Researcher: The target is a putative transcriptional regulator with C-terminal CBS domains, from Nocardioidaceae: MDTENLSSAAPVRVRDIMSPQPVTVRADAPLATVARLLARHAITAVPVVDDHGRVVGVLSEADVLRHDRMGDPAMAVMGTVVALVHPETELAELRRILGTTLVKSVPVVDAADHVVGMVSRSDVVRDLVGHEAGDGPAVEQ

The starting binder is a 115-residue nanobody: QLQLVESGGGLVQAGGSMRLSCAASRNIDKYAVGWHRQAPGKQRELVAKIIYTATYYADSVKGRFTISRDNTKNTVYLQMNSLKVEDTAVYYCAAQSFLSEDVYWGQGTQVTVSS

The two are predicted to dock like this:
């Protein structure tokens, strides 16, 4: 008997479900700018990057809500507990990270830590629903 | 466990310069490292922070202090120039990885600026 529910021809990878070219903010960006970007793009977190596009932190809606000095720069207040994944990371590993680290989203980075995407619990759930919908209405009995 | 050891503190005349070192017991490439200070009777305050190449400075030290790191030596530096009496404090380094909520602190080094 083969590895039933674990056997697939091609595993889904982070690059297949991530938000490519995500909105990012610079480390010196004011929190007011971050708040506007989160609201404008309907996202819950944004990667903070250096001058070369490398990830230096993540700023969430919660981080903004906890801080009332909206002129402060992102790196003074940003969260420091960030799981990092790569475009080639398999979905099973991403689910493990999201399930065990309590983070809601993680930056997707290349080998040099440049931000190339963002992936969230919602992206994973959306992928699961999309697979069921893509299997067609025949399942509707 | 990550251990941090500060060094380089001491007595300096106002207008002088001093460099603090924070040596880590292991690789800190992917740590956010900051220098904090606490003057007697005051709250501990963030002075400078470095993550990869990104840096942050408190307004009170901008233009006078420079934070840098040498990952080959697992060491972060604070170069303090144009020192003022109000810079007198115990200086602590702190490190936090991307994957941990824990903050690791050194024991601190005293900086005393005399007029």
């Amino acid at each position: 008997m083969d590895t039933e529910n674990l056997s697939s021809a091609a595993p889904v990878r982070v690059r297949d479900i991530m938000s490519p070219q995500p909105v990012t903010v610079r480390a010196d960006a004011p929190l007011a700018t971050v708040a506007r970007l989160l609201a404008r793009h309907a996202i819950t977190a944004v990667p903070v990057v250096d001058d070369h596009g490398r990830v230096v932190g993540v700023l969430s809606e919660a981080d903004v809500l906890r801080h009332d000095r909206m002129g402060d720069p992102a790196m003074a207040v940003m969260g420091t507990v960030v799981a990092l994944v790569h475009p080639e990371t398999e979905l099973a590993e991403l689910r493990r990270i999201l399930g065990t680290t309590l983070v809601k989203s993680v930056p997707v980075v290349d080998a040099a830590d440049h931000v190339v995407g963002m992936v969230s619990r919602s992206d994973v759930v959306r992928d699961l629903v999309g697979h069921e919908a893509g299997d067609g209405p025949a399942v509707e009995q | 466990q990550l251990q941090l050891v500060e060094s380089g503190g001491g007595l300096v005349q106002a207008g002088g310069s001093m460099r603090l070192s924070c040596a880590a017991s292991r690789n800190i490439d992917k740590y956010a490292v900051g220098w904090h200070r606490q003057a007697p009777g005051k709250q501990r305050e963030l002075v400078a922070k470095i993550i990869y190449t990104a840096t942050y400075y408190a307004d009170s030290v901008k233009g006078r202090f420079t934070i840098s790191r040498d990952n080959t030596k697992n060491t972060v530096y604070l170069q303090m120039n144009s020192l003022k009496v109000e810079d007198t404090a115990v200086y602590y380094c702190a490190a936090q990885s991307f994957l941990s909520e824990d903050v690791y602190w050194g024991q601190g080094t005293q900086v005393t600026v005399s007029s």

Where does it sit?

Modeller: Against target strand residue V56, the patch formed by P73 and helical M75 and A76, and the loop from T80 to A83. The binder's CDR2 covers the first two, and CDR3 runs along the loop. Numbering is sequential along each chain, with no antibody scheme. Nothing here comes from an assay: structures and binding effects alike are computed.

Researcher: Does S100M with E101M cost us anything in binding?

Modeller: Binder S100 grazes target T80 and V81, and binder E101 rests against V81. Yes, predicted binding drops. The mutant has no reliable placement, so contacts cannot tell us which methionine is responsible.

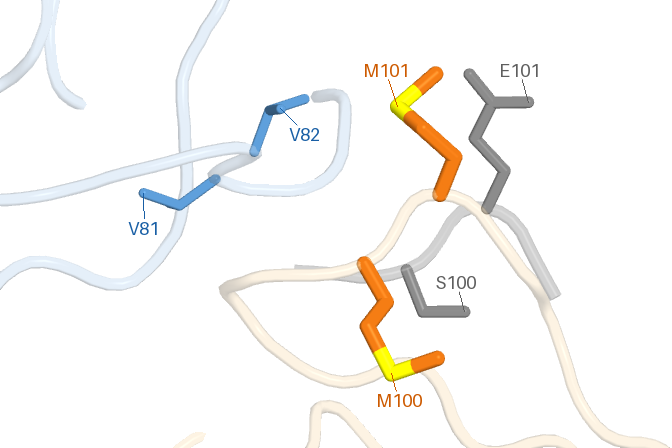
S100M and E101M near target V81 and V82, with old side chains gray, new ones orange and target residues blue. Dashes in these pictures mark polar contacts in a single prediction; some don't hold up in repeat predictions, and the text doesn't count them.

Researcher: Say whether Y52K with T53D hurts or helps.

Modeller: Binder Y52 lies against target V56, while binder T53 has no lasting contact. The pair hurts predicted binding and leaves the pose uncertain. Two new charges may suit the surroundings of a valine poorly.

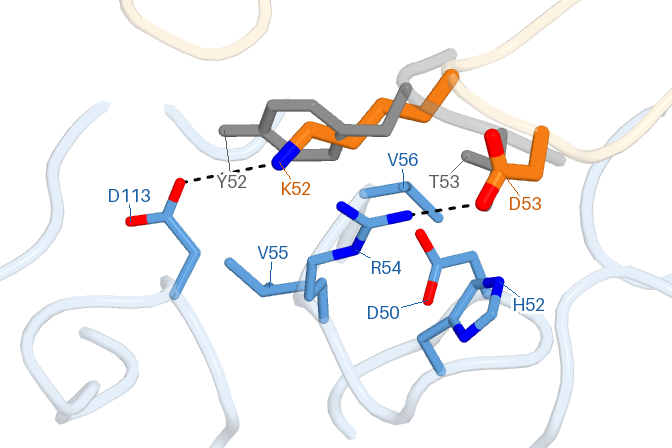
Y52K and T53D near target D50, R54, V56 and D113.

Researcher: What is the expected effect of K49D with S100I?

Modeller: Binder K49 hydrogen-bonds to the backbone of target M75, and binder S100 skims the target loop. The pair is expected to diminish binding greatly, and no dependable pose emerges. Aspartate is shorter than lysine and cannot donate that bond, a plausible cause, though S100I may contribute.

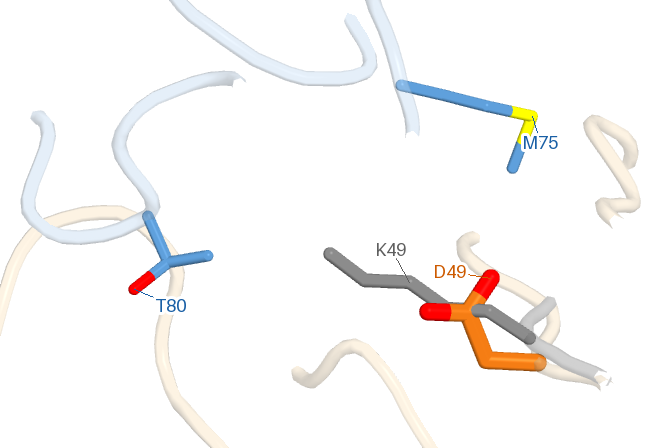
K49D laid onto the parent's pose, beside target M75 and T80.

Researcher: Briefly: Y52V with S100R, and binding?

Modeller: The tyrosine leans on target V56, and the serine brushes target T80 and V81. There is little predicted effect, so the parent sequence stays. The new valine just reaches target D50, and the arginine keeps the serine's light contacts. The ring may contribute little in this background, unless the mutations offset each other.

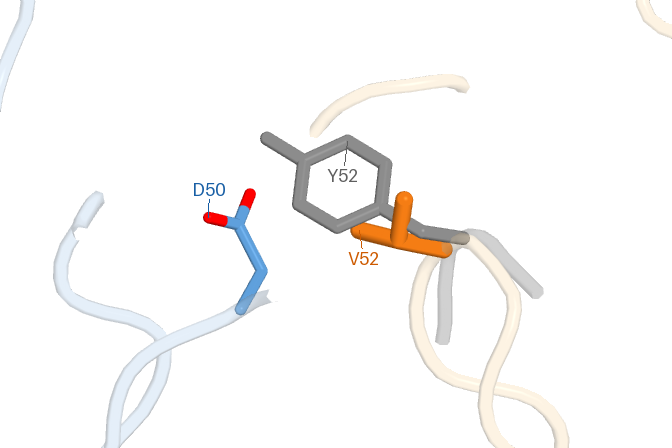
Y52V beside target D50, with the old binder laid onto the new pose.

Researcher: How does binding shift, if at all, with Y52L and F98Y?

Modeller: Binder Y52 meets target V56, and binder F98 shares a backbone hydrogen bond with target V82. Predicted binding shifts sharply downward, with no trustworthy pose. Since position 52 has tolerated valine, I suspect the added hydroxyl at 98 fits badly among nonpolar residues, but neither mutation is isolated.

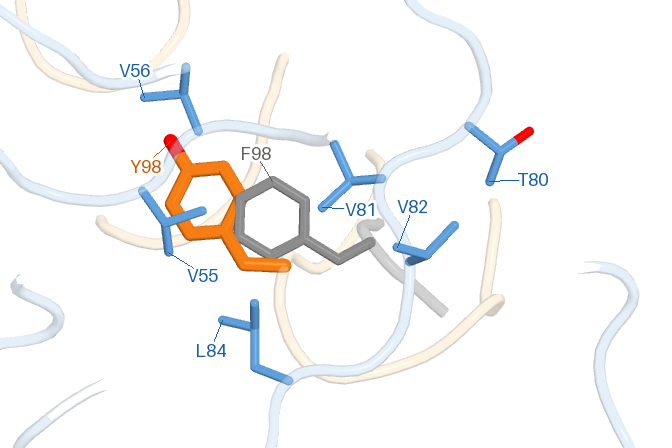
F98Y among target V55, V56, V81, V82 and L84.

Researcher: What's Q96E with E101L likely to do?

Modeller: Binder Q96 touches and hydrogen-bonds to target T80, and binder E101 sits against target V81. The pair is likely to diminish binding greatly, and the model cannot settle on a placement. Turning an amide into a carboxylate may bury a charge, although the leucine could also matter.

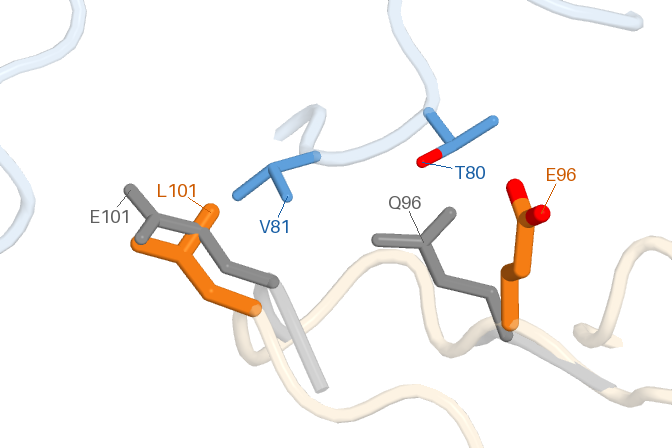
Q96E and E101L laid onto the parent's pose, by target T80 and V81.

Researcher: Do L99D and S100Y cost us anything?

Modeller: Binder L99 rests on target A83, and binder S100 lightly meets target T80 and V81. Yes, much of the predicted binding is lost, and the pose is unresolved. Aspartate is probably a poor partner for a nonpolar surface, and tyrosine may crowd the loop.

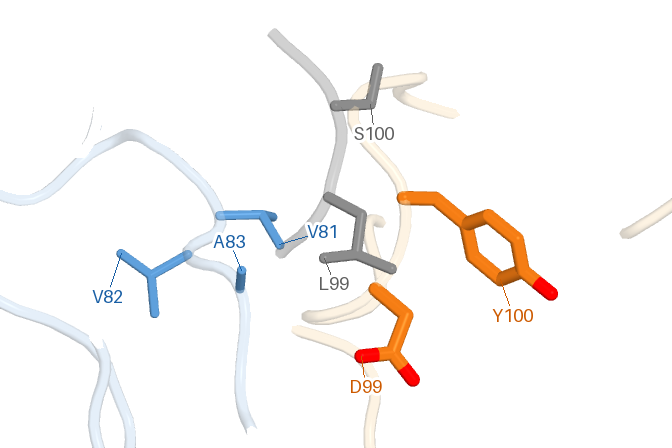
L99D and S100Y beside target V81, V82 and A83.

Researcher: Does K30R with S100G hurt or help?

Modeller: Binder K30, in CDR1, only grazes target D113, as binder S100 does target T80 and V81. The pair helps predicted binding, and this mutant becomes the parent sequence. R30 forms a salt bridge with D113 and a hydrogen bond to the backbone of target V55, despite the like charge of target R54 nearby. The backbone of G100 bonds to T80 and to the backbone of V81.

Elsewhere, binder T53 gains a hydrogen bond to target D51, while binder K49 and L99 settle against target M75 and V81 respectively. Arginine's reach and glycine's flexibility may both contribute.

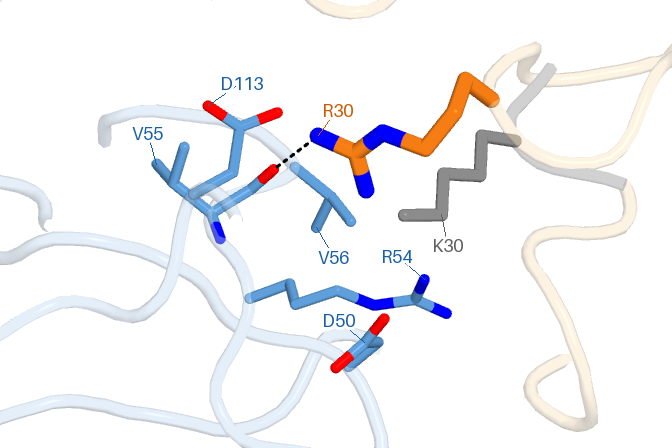
K30R near target R54, V55 and D113, with the old binder laid onto the new pose.

Researcher: What effect should we expect from R30Q?

Modeller: Binder R30 holds target D113 and the V55 backbone. The mutation is expected to diminish binding. Glutamine makes neither bond and merely brushes target R54, and binder T53 loses its bond to target D51. Arginine's bonds apparently outweigh any repulsion from R54.

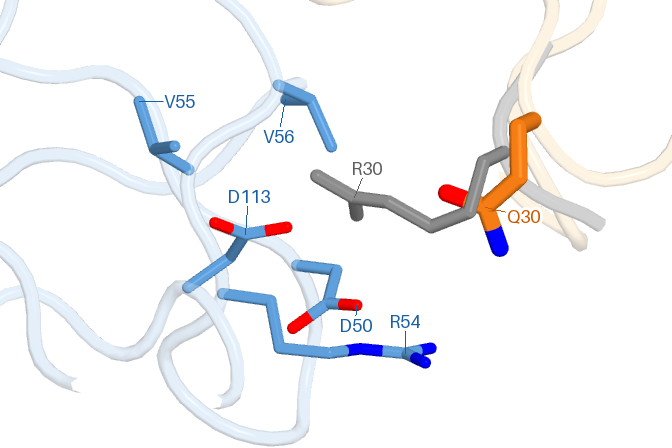
R30Q near target R54, V55 and D113.

Researcher: In short: I51T with Q96F?

Modeller: Binder I51 nestles against target V56 and M75, and binder Q96 against target T80. The pair severely impairs modelled binding, leaving no credible pose. Threonine may weaken a hydrophobic contact, while phenylalanine may be too large for its place.

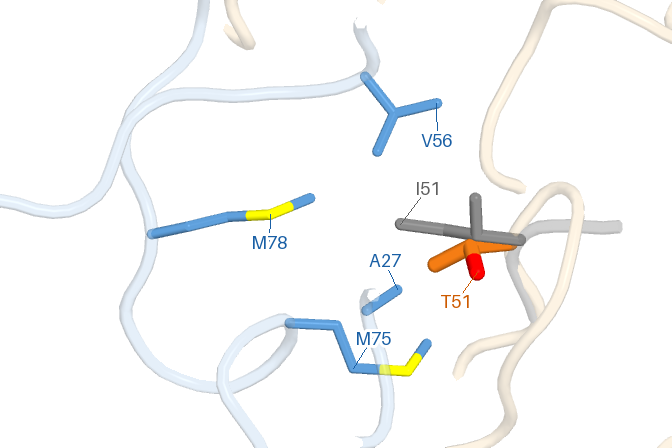
I51T laid onto the parent's pose, among target A27, V56, M75 and M78.

Researcher: Which way, if any, does binding shift with L99V and G100I?

Modeller: Binder L99 lies against target V81 and L84, and binder G100 bonds through its backbone to target T80 and V81. Computed binding shifts far downward. V99 retains only L84, and I100 loses both bonds, just skimming T80. Binder Q96 regains a hydrogen bond to T80, which does not compensate. The shorter side chain at 99 and the branched one at 100 may both loosen the fit.

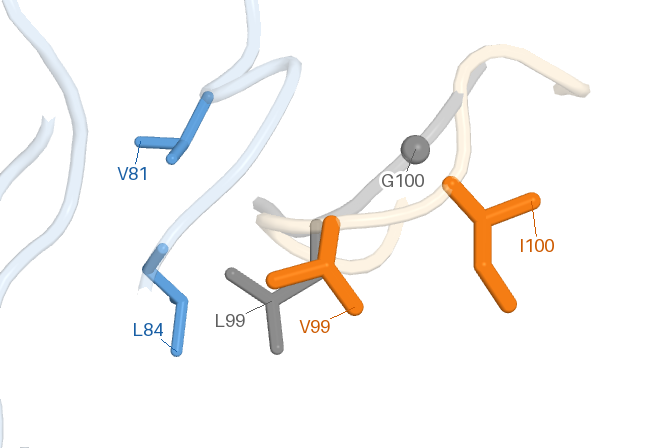
L99V and G100I beside target V81 and L84.

Researcher: What are L99M and G100W likely to do?

Modeller: They replace the same leucine and glycine along the target's T80 to L84 loop. They are likely to diminish binding greatly. Methionine only grazes target V81 and V82, and tryptophan lies on target A83 without glycine's backbone bonds. Binder T53 also loses its bond to target D51. Added bulk seems a poor substitute for close backbone pairing.

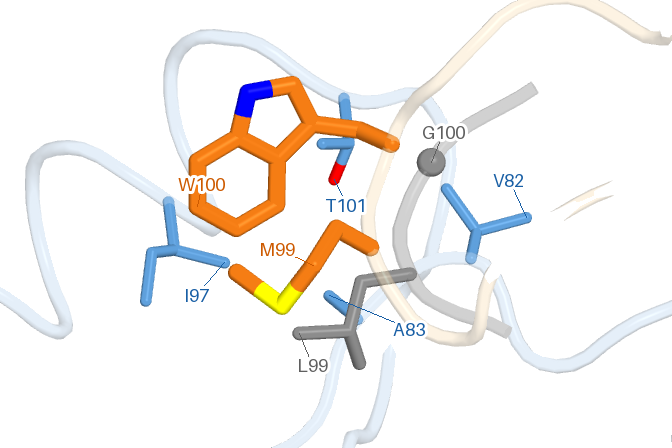
L99M and G100W near target V82, A83, I97 and T101, with the old binder laid onto the new pose.

Researcher: Is there a binding cost to I51Y with Y52K?

Modeller: Binder I51 contacts target V56 and M75, and binder Y52 now spans target D50, R54 and V56. Yes, the predicted cost is large, and no placement is convincing. A ring at 51 may overfill the space, while lysine at 52 gives up a broad packing face.

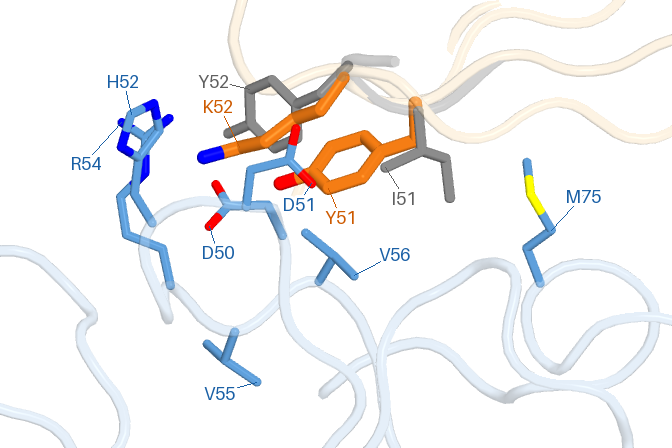
I51Y and Y52K laid onto the parent's pose, near target D50, R54, V56 and M75.

Researcher: Say whether A32Y with E101S hurts or helps.

Modeller: Binder A32, in CDR1, has no stable contact, and binder E101 now just brushes target V82. The pair helps greatly in the prediction, and both mutations enter the parent sequence. Y32 hydrogen-bonds to the backbone of target V56 and presses against V56 and T80, while S101 makes no lasting contact.

The pose shifts. Binder Y52 gains packing and a hydrogen bond with target D113, and the backbone of binder T53 bonds to target D50. Binder R30 moves away from target R54, I51 leaves target M75, and T53 loses a bond to target D51. Tyrosine probably fills unused space, though removing glutamate may help too.

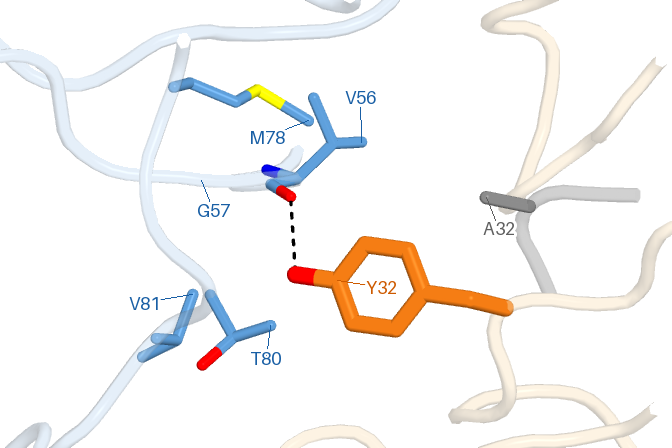
A32Y among target V56, G57, M78, T80 and V81.

Researcher: What is the expected effect of Y52I with T53N?

Modeller: Binder Y52 covers target D50, R54, V56 and D113, bonding to the last, and binder T53 bonds to target D50 and the D51 backbone. The pair is expected to diminish binding. Isoleucine only skims D50 and V56, and asparagine finds no steady partner.

As the pose moves, binder R30 trades its salt bridge with target D113 for one with D50 and comes against R54. Binder A54 and F98 lose target V56 and V55 respectively. The original pair probably anchors this orientation.

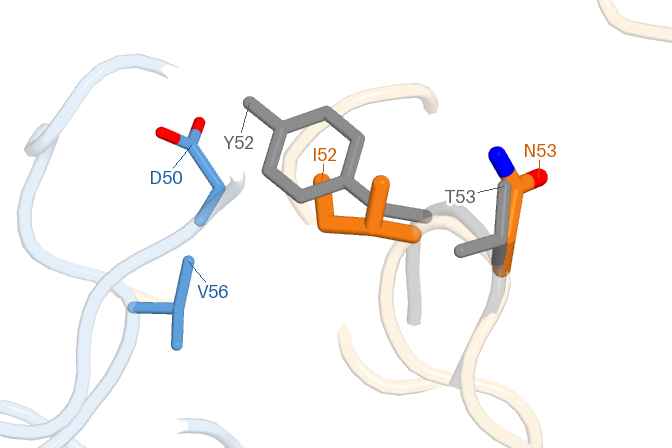
Y52I and T53N near target D50 and V56, with the old binder laid onto the new pose.

Researcher: Briefly: F98L and binding?

Modeller: Binder F98 sits against target V55, V81 and L84. The mutation improves predicted binding and joins the parent sequence. Leucine contacts target V56 and V81, and binder A54 gains contact with target D50. A smaller, still nonpolar side chain may let the surfaces seat more closely.

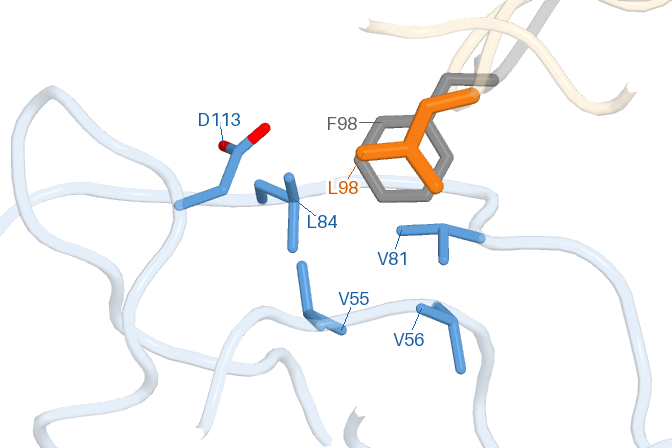
F98L among target V55, V56, V81 and L84.

Researcher: How does binding shift, if at all, with Y52I and T53R?

Modeller: Binder Y52 still covers target D50, R54, V56 and D113, and binder T53 bonds to target D50 and D51. Predicted binding shifts steeply downward, without a reliable pose. Arginine complements those aspartates in charge, but may be too long to reproduce threonine's bonds, and isoleucine lacks tyrosine's ring and hydroxyl.

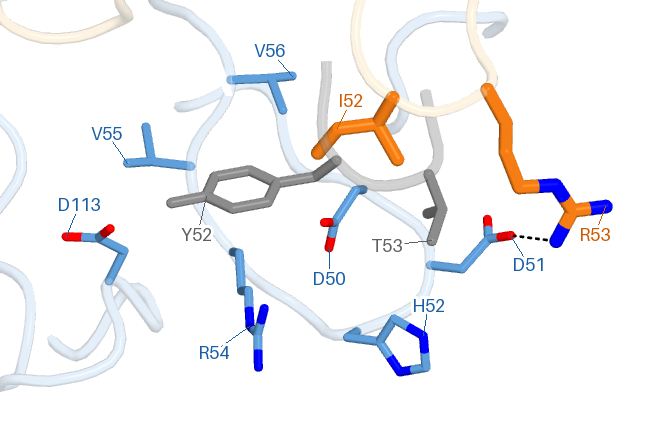
Y52I and T53R near target D50, D51, R54, V56 and D113.

Researcher: What's I51V likely to do?

Modeller: Binder I51 rests against target V56. The mutation is likely to do next to nothing, so the parent sequence keeps isoleucine. Valine makes the same contact, suggesting that the extra carbon is dispensable.

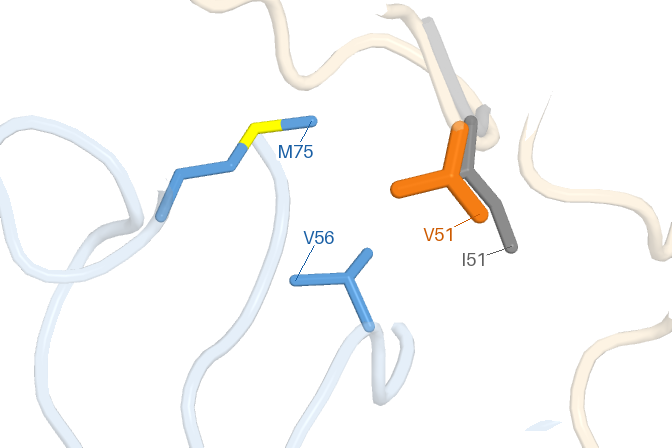
I51V beside target V56 and M75.

Researcher: Which design ranks highest overall?

Modeller: The one carrying K30R, A32Y, F98L, S100G and E101S: QLQLVESGGGLVQAGGSMRLSCAASRNIDRYYVGWHRQAPGKQRELVAKIIYTATYYADSVKGRFTISRDNTKNTVYLQMNSLKVEDTAVYYCAAQSLLGSDVYWGQGTQVTVSS

It is predicted to bind far better than the start, and its interface is modelled with confidence.

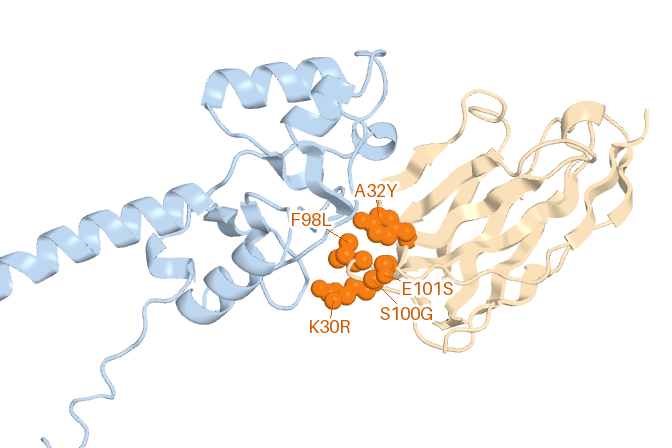
The whole final complex, with the target pale blue, the binder pale orange and side chains that differ from the start as orange spheres.

Researcher: What does this target want from a binder?

Modeller: The predictions favor nonpolar cover over target V56, with polar bonds around it. That means tyrosine at binder 32, which also bonds to the target backbone, isoleucine or valine at 51, and leucine over phenylalanine at 98. For the target's acidic loops, they favor binder R30 and Y52 facing D113, and T53 facing D50 and D51.

Along the target's T80 to L84 loop, they favor leucine at binder 99 and glycine at 100. Binder K49, A54 and Y56 cover target M75, and framework D59 forms a salt bridge with target R69, though no mutant probes binder 54, 56 or 59.

The predictions disfavor glutamine at binder 30. They also count against acids at 49, 96 or 99, bulk in place of G100, threonine or tyrosine at 51, added aromatic bulk at 96 or 98, and replacing Y52 and T53 together. Those warnings come from paired mutations, so each position's share remains uncertain.